Student: What surface does this nanobody cover on its target, a diacylglycerol kinase family protein from Sphingomonas sp.?
The target sequence is MDTLPRSAALVVNTKSRRGQDAFRDACRLLREAGVELISAHPVPKPDQLVKTVCEVVRDGAPMVIIGGGDGSLSSSVDHLVGTDAVFAVLPLGT
The starting binder is DVQLQESGGGLVQAGGSLRLSCAASGSLLSFKDVGWWRQAPGKEREFVARILASIVIILADSVKGRFTISIDSAENTLALQMNRLKPEDTAVYYCFASSRREYWGQGTQVTVSS

Predicted starting complex, target first:
Amino acid sequence: MDTLPRSAALVVNTKSRRGQDAFRDACRLLREAGVELISAHPVPKPDQLVKTVCEVVRDGAPMVIIGGGDGSLSSSVDHLVGTDAVFAVLPLGT
Amino acid sequence: DVQLQESGGGLVQAGGSLRLSCAASGSLLSFKDVGWWRQAPGKEREFVARILASIVIILADSVKGRFTISIDSAENTLALQMNRLKPEDTAVYYCFASSRREYWGQGTQVTVSS
């Protein structure tokens, strides 16, 4: 059973080359998997990441895919607790 | 037709860890998504974790911070690392893979005693 929303906003920390490559690859792979990207945001300034995430949630994105390292993801997740959006992670650092 | 086979279930004390594996007869990276669902006795099957498009991780709220999902592409296996297990995690855990259709494994029992 597939209960996942069919569309998403993509927000990726692109300060690093890994983030830039991940953004490009995520756009391609998500499209190939049948996910409609209603918006896609490469965010080269990490201090803008949370703001961008909040904006796409406010705009009604049914799923928000956040790409970043552990610290960036933790900061972003804390602001999304209690929202209706499905929260998804594109990990850039392990 | 895709074959999925789970392993790694068992009995564990609360607070303990288990690692589940799912071996697949076809490339896991070729699916729209792959993941884990679970079913406790008398309850409906519920979502646990998935990897969408081989790159995006989604975890159920009840397991965030405790469970980790990954693909070992060399072994073509899907893993679920379960830490800080609680009695409410007791269930049969099912591997699934989705493309044009959904494929399910046979399930592996996880029992967490208090």

Tutor: A largely hydrophobic patch spanning a helix, neighbouring strands and the N-terminal loop, met mostly by the binder's CDR2. All structures and binding outcomes here come from computation, with nothing measured. Numbering runs sequentially along each chain, without antibody conventions.

Student: Can you tell me whether swapping the binder's Leu52 to Lys improves or worsens binding?

Tutor: It greatly worsens predicted binding. This CDR2 leucine rests against target Leu4 and Leu30, while the lysine variant finds no reliable placement. A charge probably suits those oily neighbours poorly.

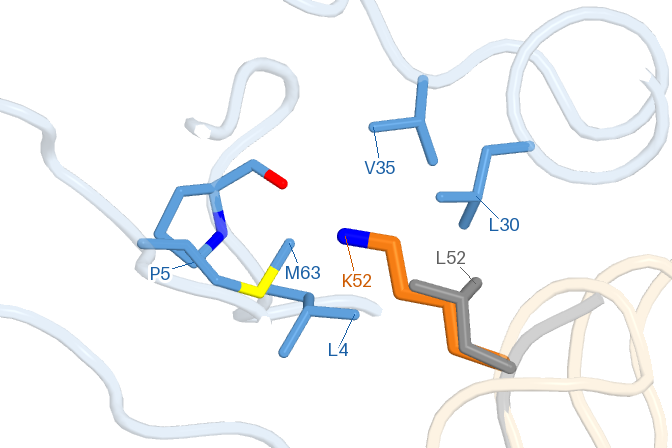
Leu52 to Lys, overlaid on the earlier pose near target Leu4 and Leu30, with the old side chain gray, the new orange and target residues blue. Each close-up shows one of several predicted models, with close polar atoms joined by dashes; the text counts only contacts that most of the models share.

Student: Imagine changing only Arg50 to Tyr, also in CDR2. How would affinity compare?

Tutor: Predicted affinity is higher. Both residues touch target Leu4, though binder Ala53 loses target Leu29. Removing a charge beside a leucine may help. This becomes the parent sequence, the best so far, on which further swaps build.

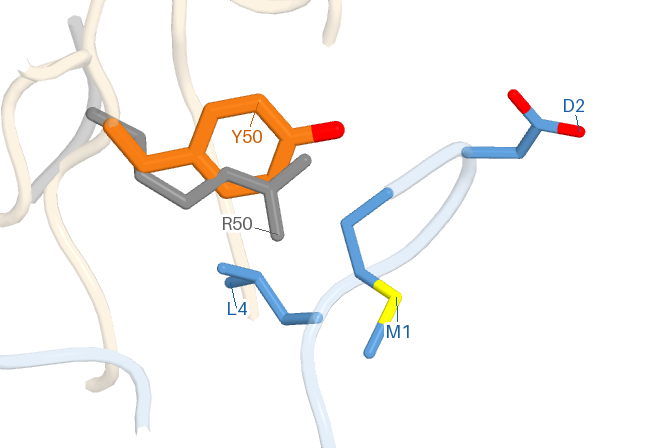
Arg50 to Tyr, with target Met1, Asp2 and Leu4.

Student: Does Ala53 to Leu improve binding?

Tutor: No, predicted binding is much worse. The CDR2 alanine sits against Leu30 in the target's helix, and leucine leaves the docking uncertain. Space there may be tight.

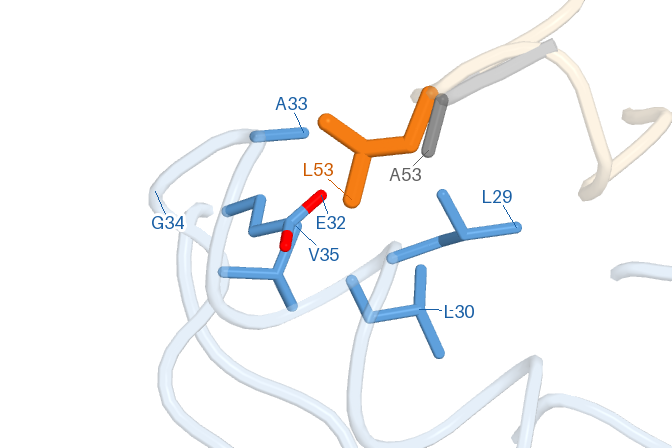
Ala53 to Leu, overlaid on the earlier pose near target Leu29, Leu30 and Ala33.

Student: Predict the consequence of Ala53 to Gly.

Tutor: Engagement is expected to weaken. Glycine only grazes target Leu29 and Ala33. Binder Leu52 also loses target Leu30, although Ile55 picks it up. Alanine's methyl group seems to provide useful packing.

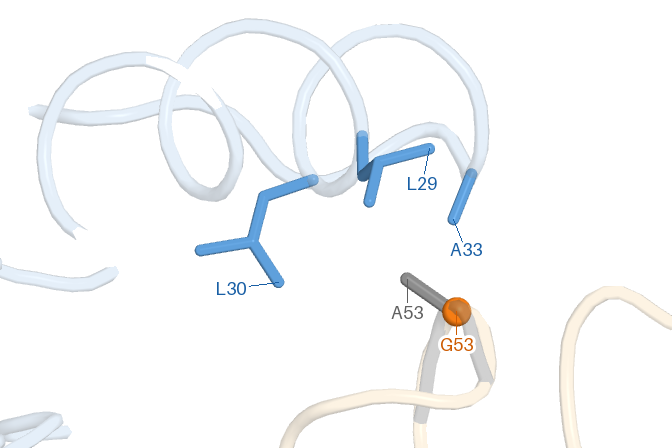
Ala53 to Gly, with target Leu29, Leu30 and Ala33.

Student: Is the Ile58 to Met variant worse than the parent sequence?

Tutor: Yes, it is predicted to be worse. Methionine keeps this CDR2 position's contacts with target Leu4 and Ala88 and adds Val86, while binder Trp37 and Leu52 gain target Met1 and Leu4, respectively. Those gains don't explain the decline; perhaps the stiffer, branched isoleucine fits better.

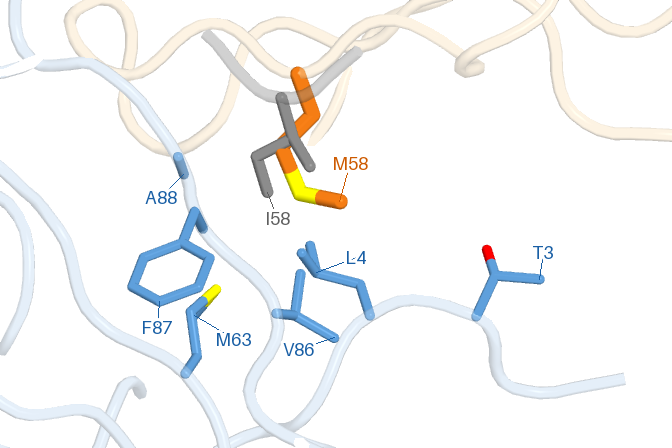
Ile58 to Met, with target Leu4, Val86 and Ala88.

Student: Does the binder's Asp33 to Met, in CDR1, improve complementarity?

Tutor: No, modelled binding worsens. Aspartate has no persistent partner on the target here, whereas methionine reaches target Leu4. That contact doesn't account for the result, but losing the negative charge might.

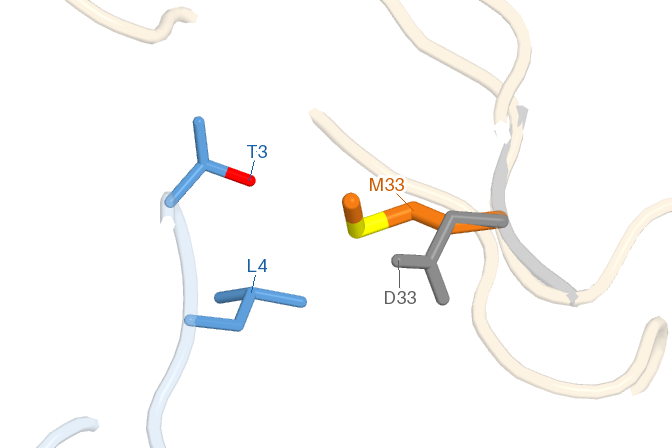
Asp33 to Met, with target Thr3 and Leu4.

Student: Does Lys32 to Leu, next door, help or hurt?

Tutor: It hurts predicted binding. Leucine keeps lysine's contact with target Ala33 and adds target Arg6, but binder Leu52 and Ala53 both lose target Leu30. The swap may unsettle CDR2's seat on the helix.

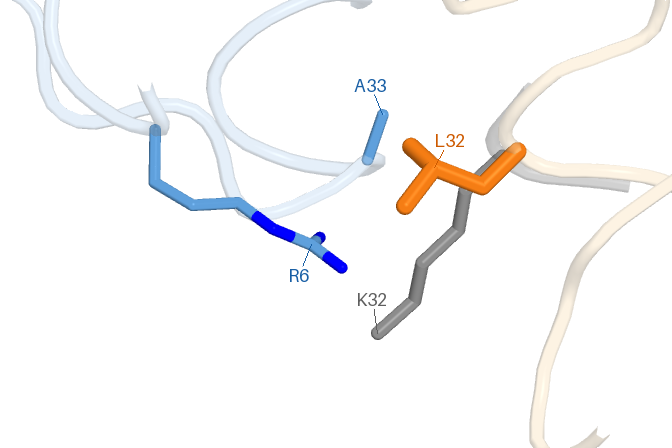
Lys32 to Leu, with target Arg6 and Ala33.

Student: Suppose the only difference is Val56 to Phe. How does affinity compare?

Tutor: It is predicted to be far lower. This CDR2 valine nestles against Ile65 on a target strand, and phenylalanine yields no dependable arrangement. The ring is probably too big.

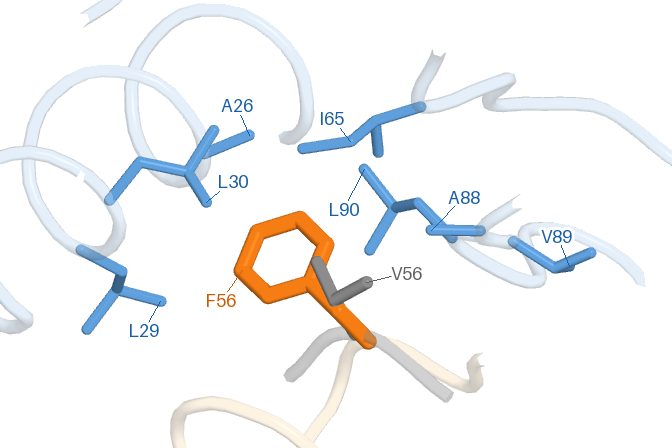
Val56 to Phe, with target Leu30, Ile65 and Leu90.

Student: Does Ile58 to Arg improve binding?

Tutor: No, the prediction is much worse. Isoleucine's packing against target Leu4 and Ala88 gives way to an uncertain placement. A long, charged side chain likely suits that nonpolar spot badly.

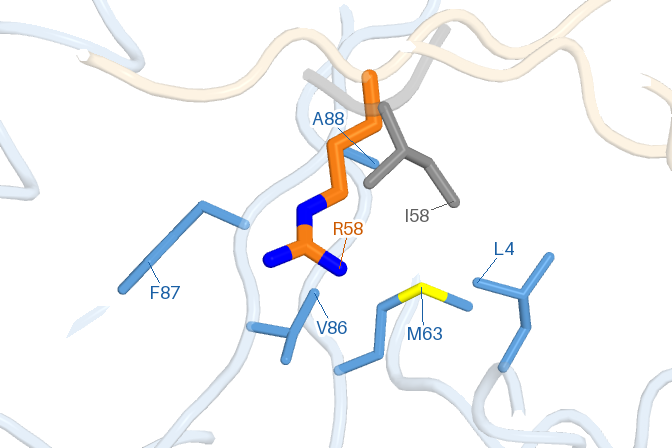
Ile58 to Arg, with target Leu4, Val86 and Ala88.

Student: What do you predict for Tyr50 to Asn?

Tutor: Much stronger engagement is expected, so this becomes the parent sequence. Asparagine touches target Leu4 just as tyrosine does, leaving the gain unexplained by contacts. A smaller uncharged residue may let the surfaces settle together more easily.

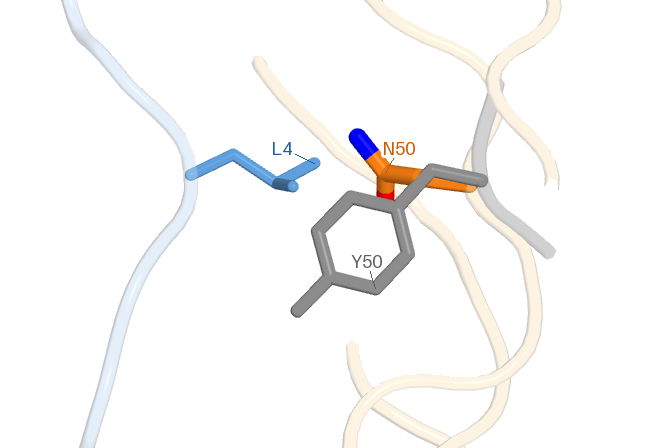
Tyr50 to Asn, with target Leu4.

Student: Is the Leu52 to Phe variant worse than this parent?

Tutor: Yes, far worse in the prediction. Leucine now lies against target Leu30 and Val35, while the phenylalanine variant has no convincing binding mode. Considering lysine too, the site seems to need both a nonpolar residue and leucine's shape.

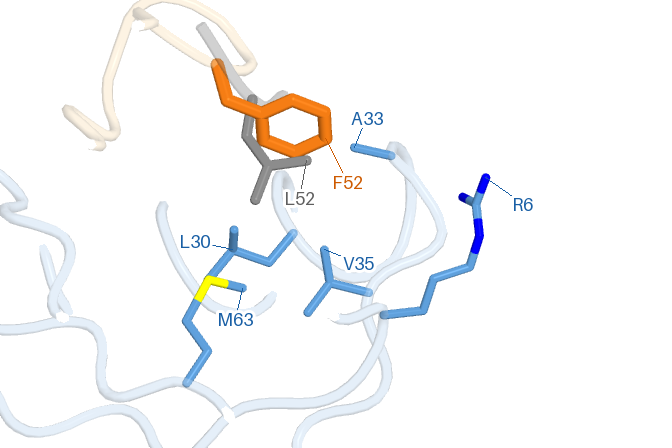
Leu52 to Phe, with target Leu30, Ala33 and Val35.

Student: Does Ile58 to Lys improve the fit?

Tutor: No, computed binding worsens sharply. Isoleucine packs with target Leu4 and Ala88, and lysine leaves no trustworthy complex. As with arginine, burying a charge is the likely cost.

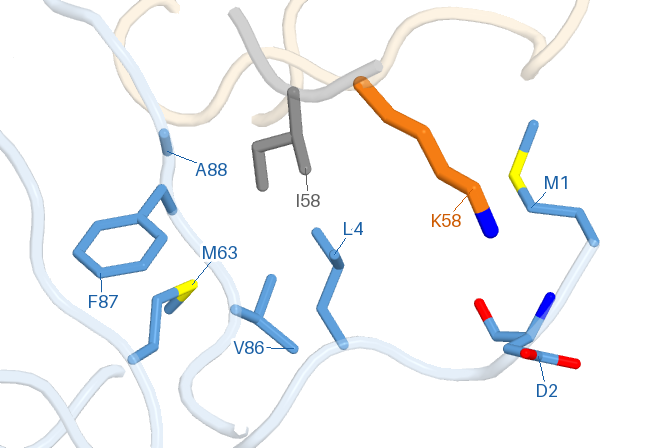
Ile58 to Lys, with target Leu4, Met63 and Ala88.

Student: Does the binder's Asp33 to Phe improve or worsen binding?

Tutor: It is predicted to worsen it greatly. In this parent, aspartate forms a salt bridge with target Arg6. Phenylalanine cannot, and its variant docks unreliably. Together with methionine, this suggests the position prefers a small acid to hydrophobic bulk.

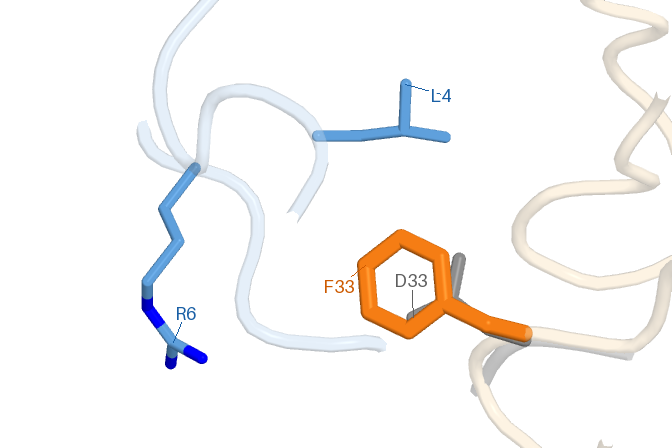
Asp33 to Phe, with target Leu4 and Arg6.

Student: Imagine just Lys32 to Thr. What happens to affinity?

Tutor: Predicted affinity rises, making this the parent sequence. Both residues touch target Ala33, so the contacts offer no clear reason. Short, polar threonine may sit beside the helix more comfortably than lysine or leucine.

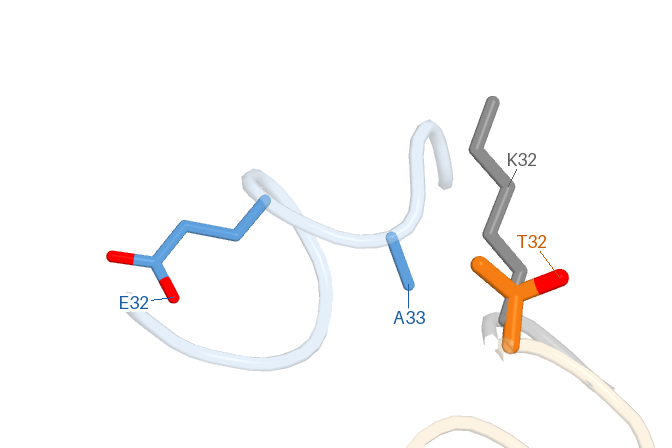
Lys32 to Thr, with target Glu32 and Ala33.

Student: Does Ile55 to Asn, in CDR2, improve binding?

Tutor: No, it is expected to be far worse. Isoleucine bridges target Ala26, Leu29 and Leu90, and the asparagine variant cannot be placed with confidence. An amide probably makes a poor substitute in that hydrophobic cluster.

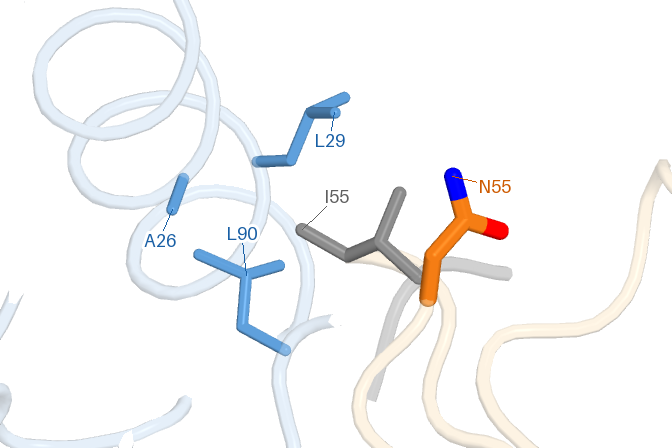
Ile55 to Asn, overlaid on the earlier pose near target Ala26, Leu29 and Leu90.

Student: Predict the effect of Val56 to Leu.

Tutor: Much weaker engagement is predicted. Leucine keeps target Ile65 and adds Leu30 and Leu90, and binder Ile55 also gains Leu30. But binder Leu52 loses target Leu30, and Ile58 loses target Met63. The extra bulk seems to displace its neighbours, consistent with the phenylalanine result.

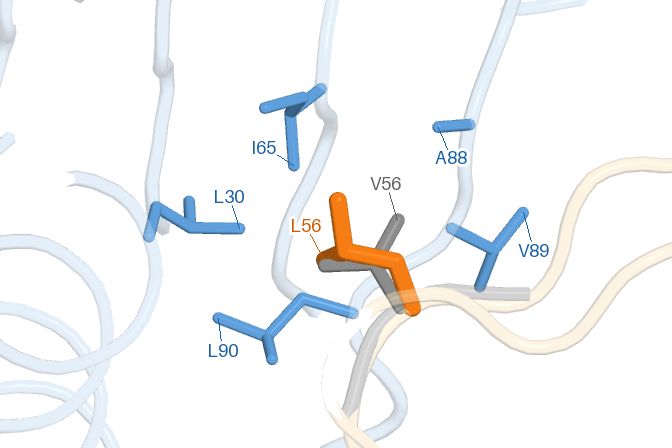
Val56 to Leu, with target Leu30, Ile65 and Leu90.

Student: Is the Ala53 to Ile variant worse than the parent sequence?

Tutor: Yes, its predicted binding is worse. Alanine here only brushes target Leu29, Leu30 and Ala33. Isoleucine presses against both leucines, but binder Ile55 loses Leu29, so it may be crowding a useful neighbour.

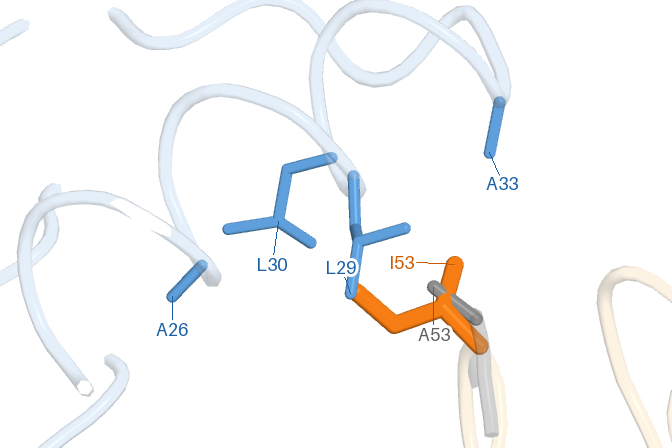
Ala53 to Ile, with target Ala26, Leu29, Leu30 and Ala33.

Student: Which design comes out best overall?

Tutor: The one carrying Lys32 to Thr and Arg50 to Asn, reached through tyrosine. It has a confidently modelled interface and is predicted to bind far better than the starting binder.
Its sequence is DVQLQESGGGLVQAGGSLRLSCAASGSLLSFTDVGWWRQAPGKEREFVANILASIVIILADSVKGRFTISIDSAENTLALQMNRLKPEDTAVYYCFASSRREYWGQGTQVTVSS

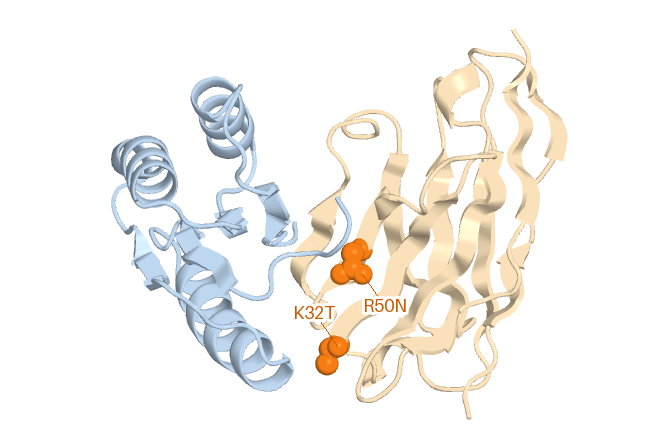
The final complex, with the target pale blue, the binder pale orange and side chains that differ from the start as orange spheres.

Student: So what does this target want from a binder?

Tutor: The predictions favor a closely fitted aliphatic CDR2: Leu52 against target Leu30 and Val35; Ile55 against target Ala26, Leu29 and Leu90; Val56 against target Ile65; and Ile58 against target Leu4, Met63 and Ala88. Binder Ile57 adds a backbone hydrogen bond to target Val89, and framework Phe47 covers target Met1 and Leu4.

Around that core, they favor compact binder residues: alanine at 53, asparagine at 50 beside target Leu4, threonine at 32 beside target Ala33, and aspartate at 33 paired with target Arg6.

They disfavor positive charge at binder positions 52 and 58, an amide at 55, extra bulk at 52, 53 and 56, glycine at 53, and large hydrophobic residues at 32 and 33. Added contacts alone are a poor guide, since several variants gain them while predicted binding falls.